Designing a nanobody against a bacterial peptidase M15A domain

A tyrosine on a helix, flanked by an arginine and a phenylalanine, stood out at the binding site on our target, a bacterial peptidase M15A C-terminal domain-containing protein. The binder was a 124-residue nanobody. All structures and outcomes here came from computation, and none was measured in an experiment.

Target sequence: MILKEGVRTLGVSRELIIAFIIVNEVFRYFDYQFVVTSITDSKHSYKSLHYSGNAFDLRTRHIKDSKIIETIVNVIKERLGKDYDVVLEPDHIHIEYQPVF

Starting nanobody: QVQLQESGGGLVQAGGSLRLSCAASGRTLSIGLVGWFRQAPGKEREFVATVKWATGTTVYADFVKGRFTLSRDNAKNMVYLQMNSLKPEDTAVYYCGASTSLFIVTSARDYDYWGQGTQVTVSS

Predicted starting complex, target first:
Amino acid sequence: MILKEGVRTLGVSRELIIAFIIVNEVFRYFDYQFVVTSITDSKHSYKSLHYSGNAFDLRTRHIKDSKIIETIVNVIKERLGKDYDVVLEPDHIHIEYQPVF
Amino acid sequence: QVQLQESGGGLVQAGGSLRLSCAASGRTLSIGLVGWFRQAPGKEREFVATVKWATGTTVYADFVKGRFTLSRDNAKNMVYLQMNSLKPEDTAVYYCGASTSLFIVTSARDYDYWGQGTQVTVSS
Repeated sequence: MILKEGVRTLGVSRELIIAFIIVNEVFRYFDYQFVVTSITDSKHSYKSLHYSGNAFDLRTRHIKDSKIIETIVNVIKERLGKDYDVVLEPDHIHIEYQPVF
Repeated sequence: QVQLQESGGGLVQAGGSLRLSCAASGRTLSIGLVGWFRQAPGKEREFVATVKWATGTTVYADFVKGRFTLSRDNAKNMVYLQMNSLKPEDTAVYYCGASTSLFIVTSARDYDYWGQGTQVTVSS
């Protein structure tokens, strides 16, 4: 796991650390570098009902095969379970801890 | 669920070759490992070789160095073990195993699904 320059980890939840471990295992399986590009601890402004402070973005631009990206997303969703949102965006994957009550 | 079926075992003279096949079926074979283990009478199940199903990356036990080649064909859901330069000590039941592990694992306890096994007998 690599953190992009300027990414801070202070205040990262335990649930986000679990996600880092699982995502790192998936990326290692595919022989790709796992790069965290941002970590957020604030409310989302996009009409999200997610808990703030429990999200991160990871880089996808170094993965040229979109089928591999799609497989990575699906495996991450399966391994993390329903308490995490995994969203594929054009240039990153967004992962957020959002438990269902 | 993954179902595994081995084939291709038999009797061969020392120095000969066999090709083992493992047919895989089920919904969970998109990722993880498929590998070969062997068990001689009175011995524990021994790691032979494994492959990352999605990438084709292979790992071999030290004793097979250069003699066996593991390959897979995702389109046919097949894994193959080409065994060359066979020795009497290669005599065993060969098992195909599958694991959901994202790490390379070489212990039989880390494989969750198994075939019935195929007998390989190498005569001197």

Numbering runs sequentially along each chain, with no antibody scheme. The tyrosine was target Y29, in a helical stretch with E25, V26, R28 and F30, followed by D31 in a loop. Target I68, T71, N74, V75, E78 and R79 formed another helical part of the site.

At the start, all three binder loops met Y29. Binder G32 in CDR1 and W53 and A54 in CDR2 made backbone hydrogen bonds to it, while I31, K52, A54 and the CDR3 residue L102 rested against it. K52 also formed a salt bridge with target D31. Each design was made from the best one so far, the reference, and compared with it. Mutations always name binder residues.

For the T55I variant, the interface was predicted to bind no differently. In CDR2, threonine and isoleucine both lay against target F30. A more hydrophobic side chain suits an aromatic neighbor in principle, but it found no new partner, and the reference stayed.

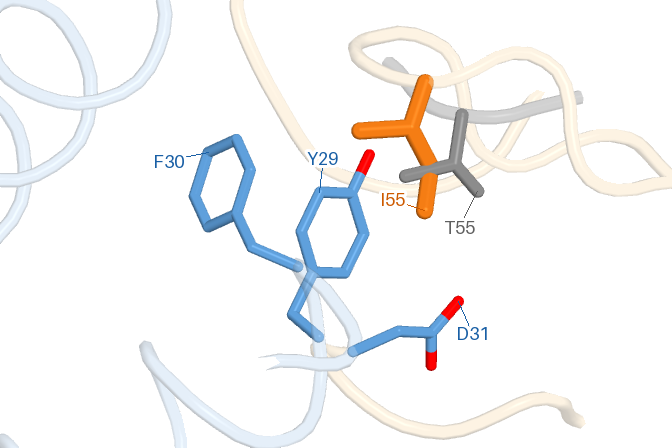
T55I beside target Y29, F30 and D31, with the old side chain gray, the new one orange and target residues blue. Only one of the repeated predictions is pictured each time, with dashes for its possible hydrogen bonds; a bond that most other predictions lack is treated as absent in the text.

Our model estimated that T100S did not change binding. This CDR3 position hydrogen-bonded to target R79 through its backbone, which serine did equally well. The threonine methyl seemed dispensable, and the reference stood.

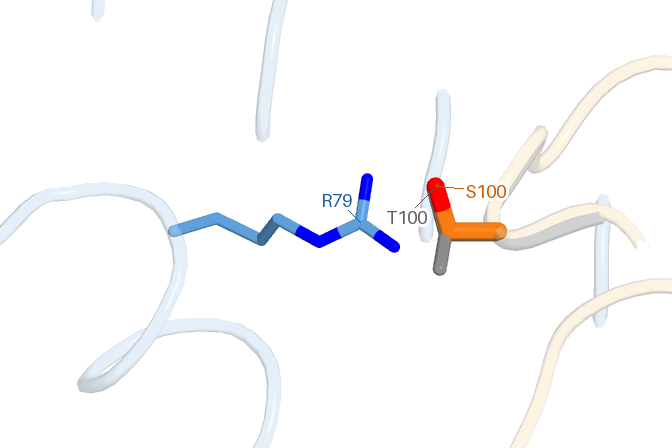
T100S with target R79.

Introducing L102V kept the predicted affinity about where it was. Leucine had touched target E25, V26, Y29 and R79, whereas the shorter valine reached only E25 and Y29. Elsewhere, binder S30 gained a hydrogen bond to target E78, and binder I31 and F103 settled against R79 and R28, respectively. These gains may have offset the loss. Leucine was retained.

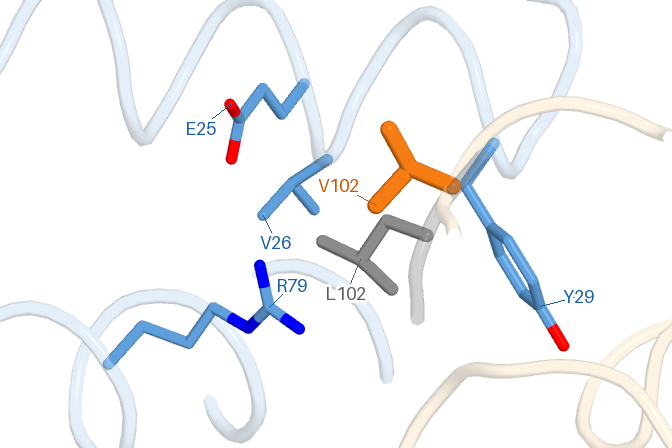
L102V with target E25, V26, Y29 and R79.

With the reference as the baseline, T57S left the computed affinity level. This CDR2 threonine only grazed target D31, and serine made no lasting contact. There was apparently little to lose, and the mutation was not kept.

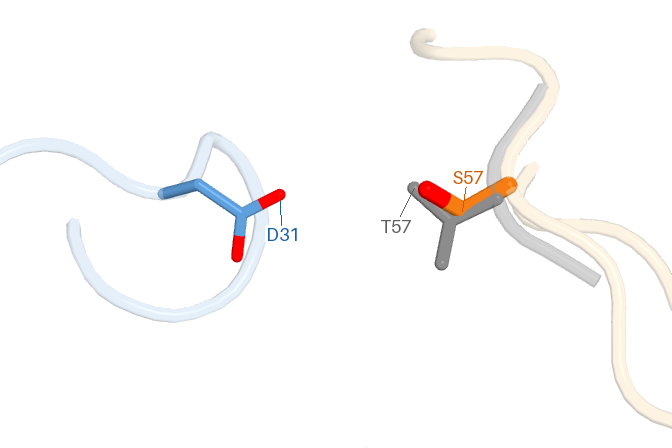
T57S with target D31.

With L102M, predicted binding stayed put. Methionine, flexible and hydrophobic, met the same target residues as leucine. Binder T57 gained a hydrogen bond to target D31, while T100 lost its backbone bond to R79. The exchange brought no net benefit, and the reference held.

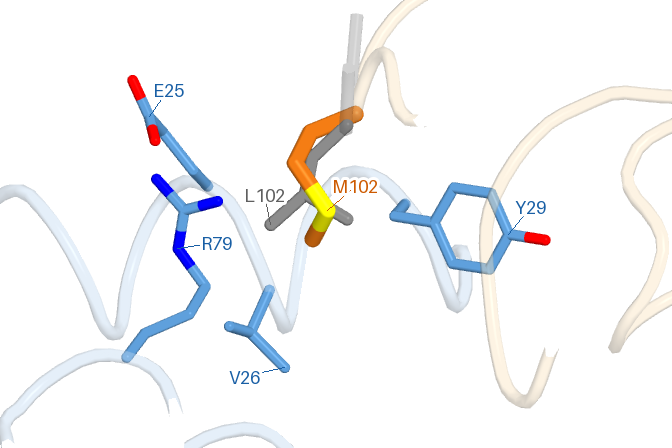
L102M with target E25, V26, Y29 and R79.

The S101F+L102R variant was predicted to bind far worse and was discarded. In the reference, S101 brushed target Y29 and L102 covered the patch beside it. The variant could not be placed reliably, so its contacts were unknown. A large ring might have crowded Y29, or the new arginine might have been repelled by target R79.

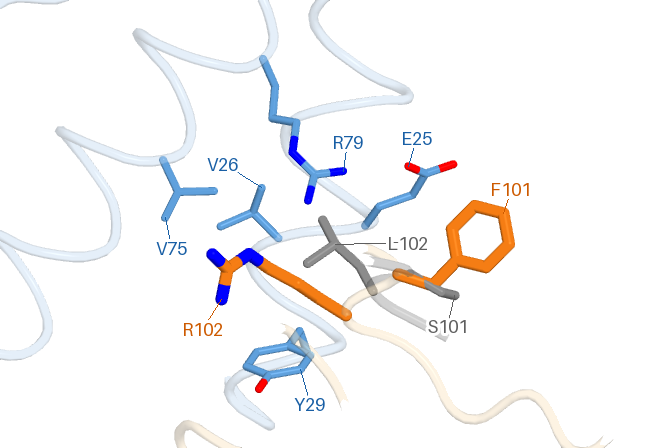
S101F+L102R laid onto the reference pose, with target E25, V26, Y29, V75 and R79.

Our model estimated that I31F+T57S+L102K diminished binding, and it too was dropped. Binder I31 had nestled against target Y29, F30 and V75, but the variant's position was too uncertain to read new contacts. T57S alone had been neutral, which suggested trouble from the extra bulk at 31, the charge at 102, or both.

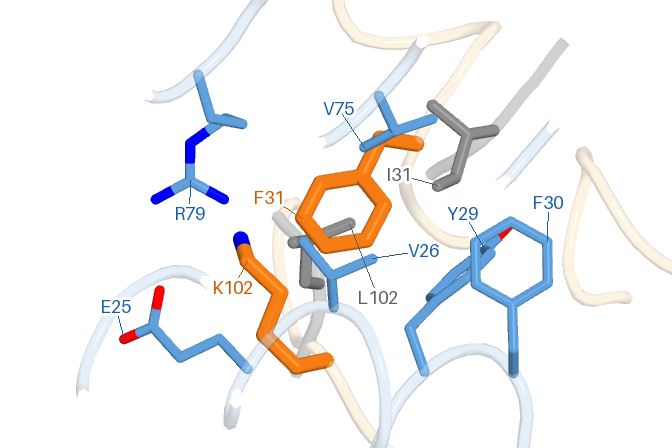
I31F and L102K with target E25, V26, Y29, F30, V75 and R79.

Introducing I31E+L102Y lowered the predicted affinity sharply, leaving the reference in place. Again no dependable binding geometry emerged. Glutamate would pay to shed its water among the nonpolar groups that I31 had touched, and tyrosine might not fit the space leucine had filled. Either could have been responsible.

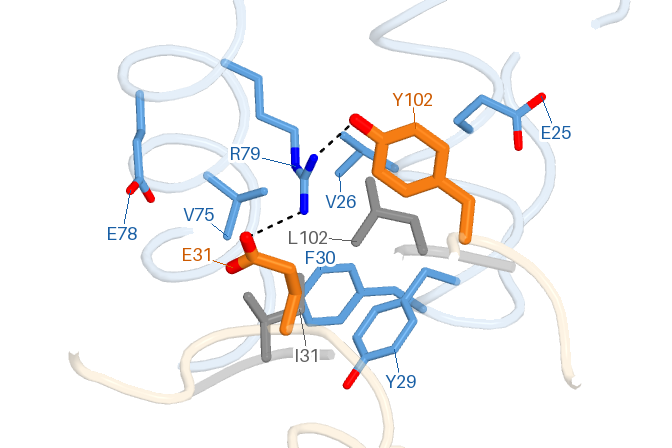
I31E and L102Y with target E25, V26, Y29, F30, V75, E78 and R79.

Against the reference, G32I+L102Y greatly lowered the computed affinity and was set aside. G32 had made a backbone hydrogen bond to target Y29, and the variant's arrangement was unresolved. Isoleucine branches close to the backbone and could have strained that bond. L102Y, shared with the previous design, was also suspect, though it was never tested alone.

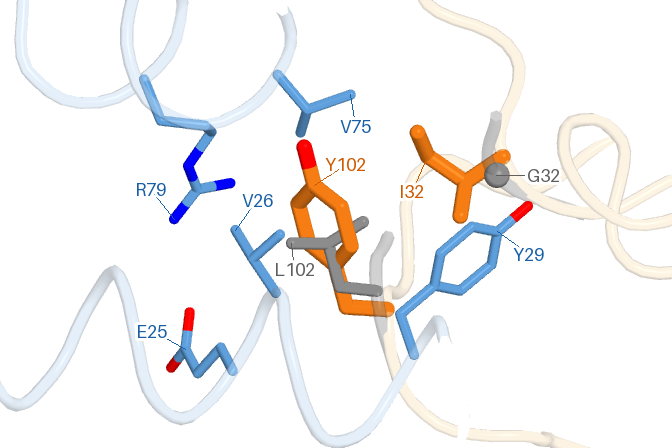
G32I and L102Y with target E25, V26, Y29, V75 and R79.

With T58A+F103R, predicted binding went up, and this design became the reference. Position 58 in CDR2 made no persistent target contact before or after. In CDR3, F103 had leaned on target E25, and arginine formed a salt bridge with it. A positive group suits a carboxylate better than a phenyl ring does, making this the plausible explanation, although the mutations were not separated.

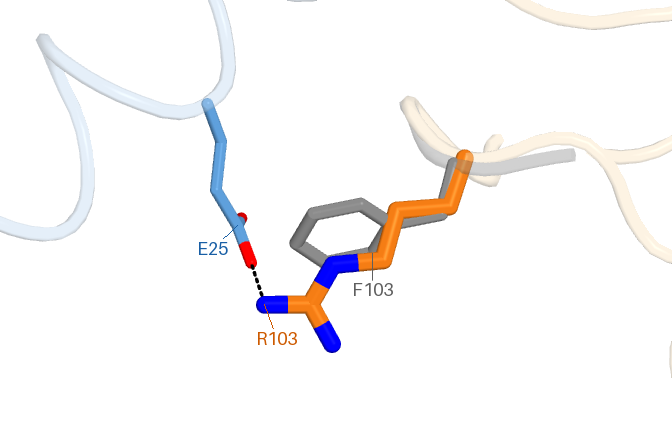
F103R with target E25.

The T100I+L102F+R103F variant was predicted to bind worse and was not kept. I100 preserved the backbone bond to target R79. F102 still touched V26, Y29 and R79, but exchanged E25 for V75. The restored F103 scarcely reached E25, so the salt bridge was gone. Weaker engagement of that glutamate may have been the cost, but no single mutation could be blamed.

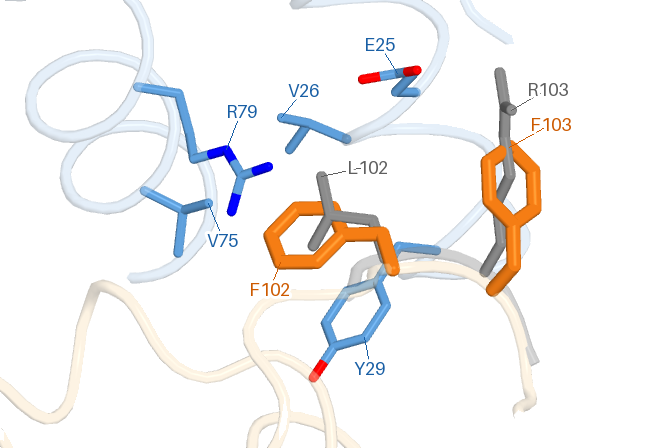
L102F and R103F with target E25, V26, Y29, V75 and R79.

Our model estimated that T55I, applied to the new reference, did not change binding. Isoleucine again took over threonine's contact with target F30. A salt bridge between binder R27 and target E78, present in this reference, disappeared without evident penalty. The reference was unchanged.

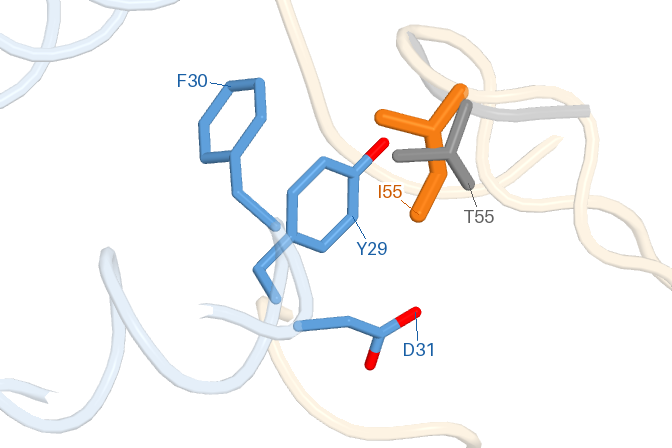
T55I with target Y29, F30 and D31.

Introducing G32L raised the predicted affinity and gave a new reference. Leucine preserved the backbone hydrogen bond to target Y29 and added side-chain contact with it, which glycine could not supply. Binder I31 lost its contacts with target Y29 and F30, and the R27 salt bridge to E78 also went. Covering the tyrosine from position 32 apparently outweighed those losses. Bulk itself was therefore acceptable here, and the earlier G32I+L102Y result more likely reflected isoleucine's shape or the accompanying mutation.

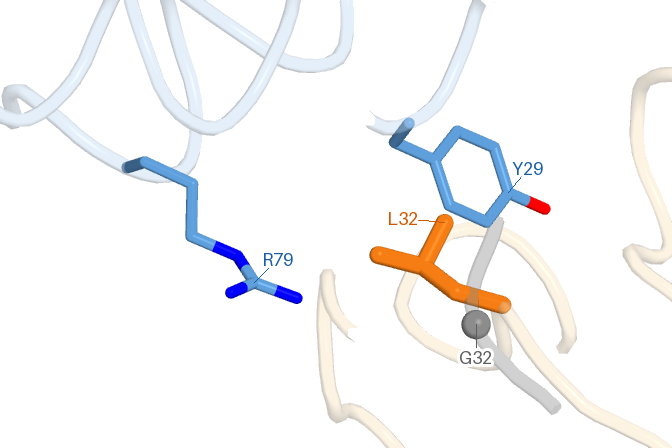
G32L with target Y29 and R79.

With that reference as the baseline, A54Y+T55I+T100S raised the computed affinity, and all three mutations were carried forward. Y54 kept alanine's backbone bond to target Y29 and its contacts with Y29 and F30, and extended to T71. I55 touched target D31 as well as F30, and S100 held the backbone bond to R79. Binder L29 also came to rest against target N74. T55I and T100S had each been neutral in earlier backgrounds, so the tyrosine's longer reach was a reasonable guess at the cause, though a joint effect remained possible.

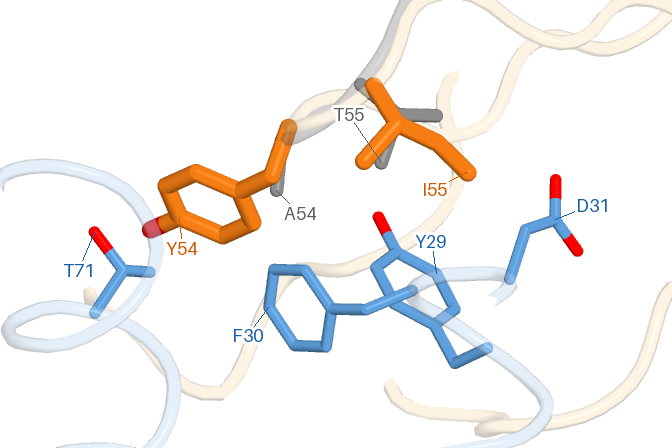
A54Y and T55I with target Y29, F30, D31 and T71.

With S100R, predicted binding stayed put, and serine was retained. The backbone bond to target R79 survived even with a positive side chain. Threonine, serine, isoleucine and arginine had now all made this bond, suggesting that the position mattered mainly for its backbone.

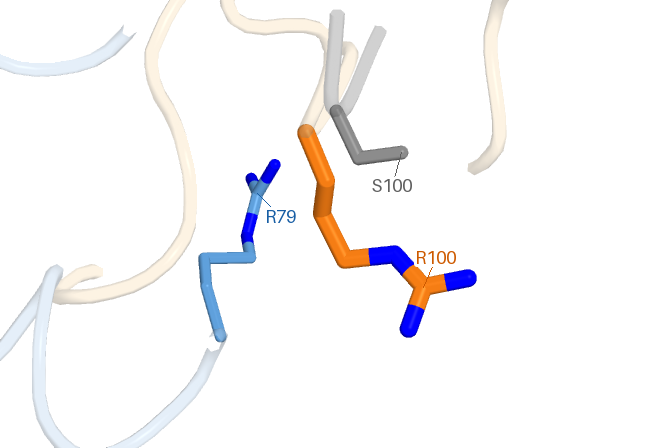
S100R with target R79.

For the S101A variant, the interface was predicted to bind no differently. Both residues made only glancing contact with target Y29, so the serine hydroxyl seemed to contribute little. The reference stayed.

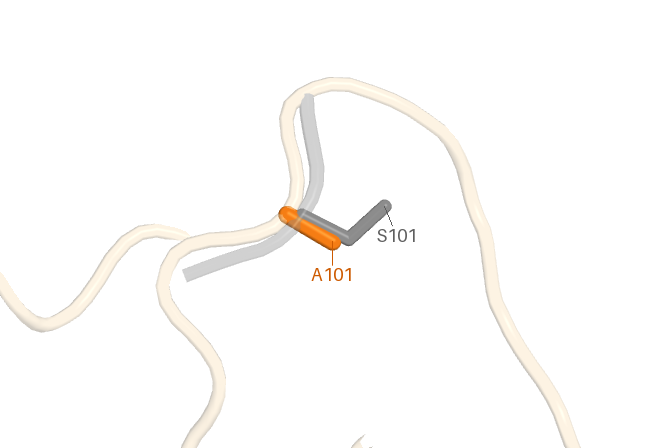
S101A, with no target residue close enough to be drawn.

Our model estimated that S30I+I55G diminished binding, and the pair was dropped. In CDR1, S30 had only skimmed target E78 and R79, and isoleucine lay against E78, a poor chemical match for a carboxylate. Glycine at 55 gave up the contacts with target F30 and D31, and binder K52 lost a hydrogen bond to the backbone of target R28. Uncovering F30 and loosening CDR2 offered a likely explanation, but S30I could have contributed.

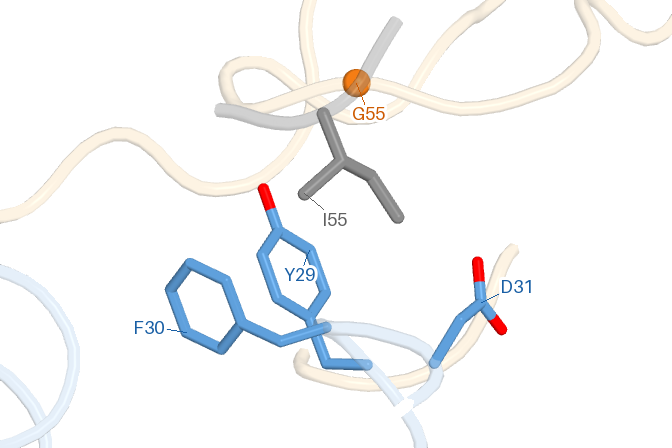
I55G with target Y29, F30 and D31.

Introducing S30R kept the predicted affinity about the same, so the reference stood. Arginine turned serine's faint contact into a salt bridge with target E78. Such a pair can gain little if water solvates both charges well, though the contacts alone did not explain the result.

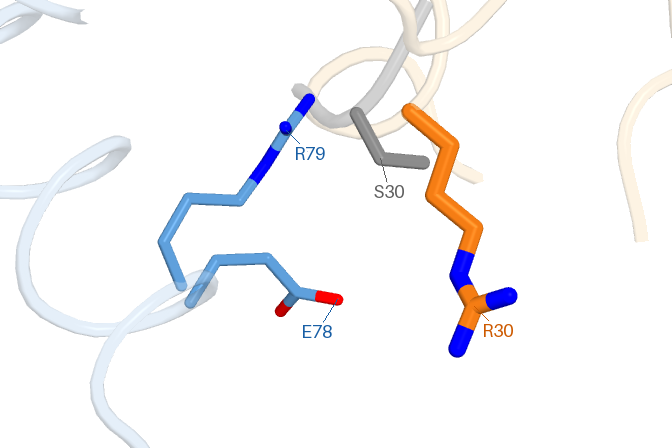
S30R with target E78 and R79.

The best design overall carried G32L+A54Y+T55I+T58A+T100S+F103R. It was predicted to bind far better than the starting nanobody, with moderate confidence in the modelled interface.

Final nanobody: QVQLQESGGGLVQAGGSLRLSCAASGRTLSILLVGWFRQAPGKEREFVATVKWYIGTAVYADFVKGRFTLSRDNAKNMVYLQMNSLKPEDTAVYYCGASSSLRIVTSARDYDYWGQGTQVTVSS

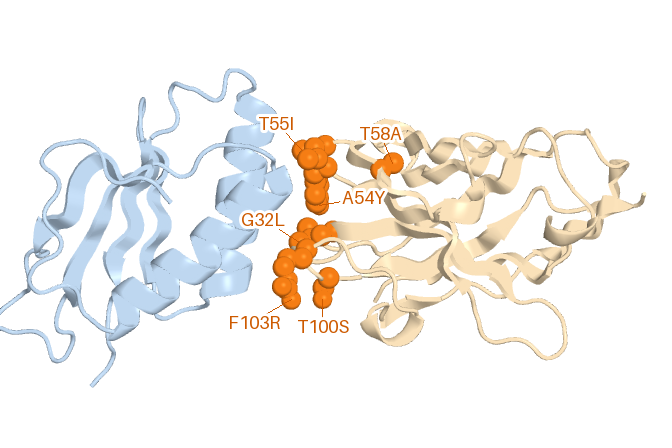
The final complex, with the target pale blue, the binder pale orange and side chains that differ from the start as orange spheres.

The predictions favored a binder built around target Y29. Backbone hydrogen bonds from binder positions 32, 53 and 54 held it, and the side chains of L32, K52, Y54 and L102 enclosed it. They favored leucine at 32, an aromatic at 54 reaching across target F30 to T71, and threonine or isoleucine at 55 to cover F30. Binder K52, never varied, paired with target D31 and bonded to the backbone of R28 and Y29, while T57 also hydrogen-bonded to D31.

In CDR3, the predictions favored a medium-sized nonaromatic hydrophobe at 102, with leucine, valine and methionine about equal. Position 100 supplied its backbone to target R79 and tolerated varied side chains, and 101 accepted serine or alanine. Arginine at 103 suited target E25, although that salt bridge was not among the final model's contacts. Pairing with target E78 brought no evident gain. The choices to avoid, all seen only in combinations, were charged or aromatic residues at 102, glutamate or phenylalanine at 31, isoleucine at 30 or 32, a large ring at 101 and glycine at 55.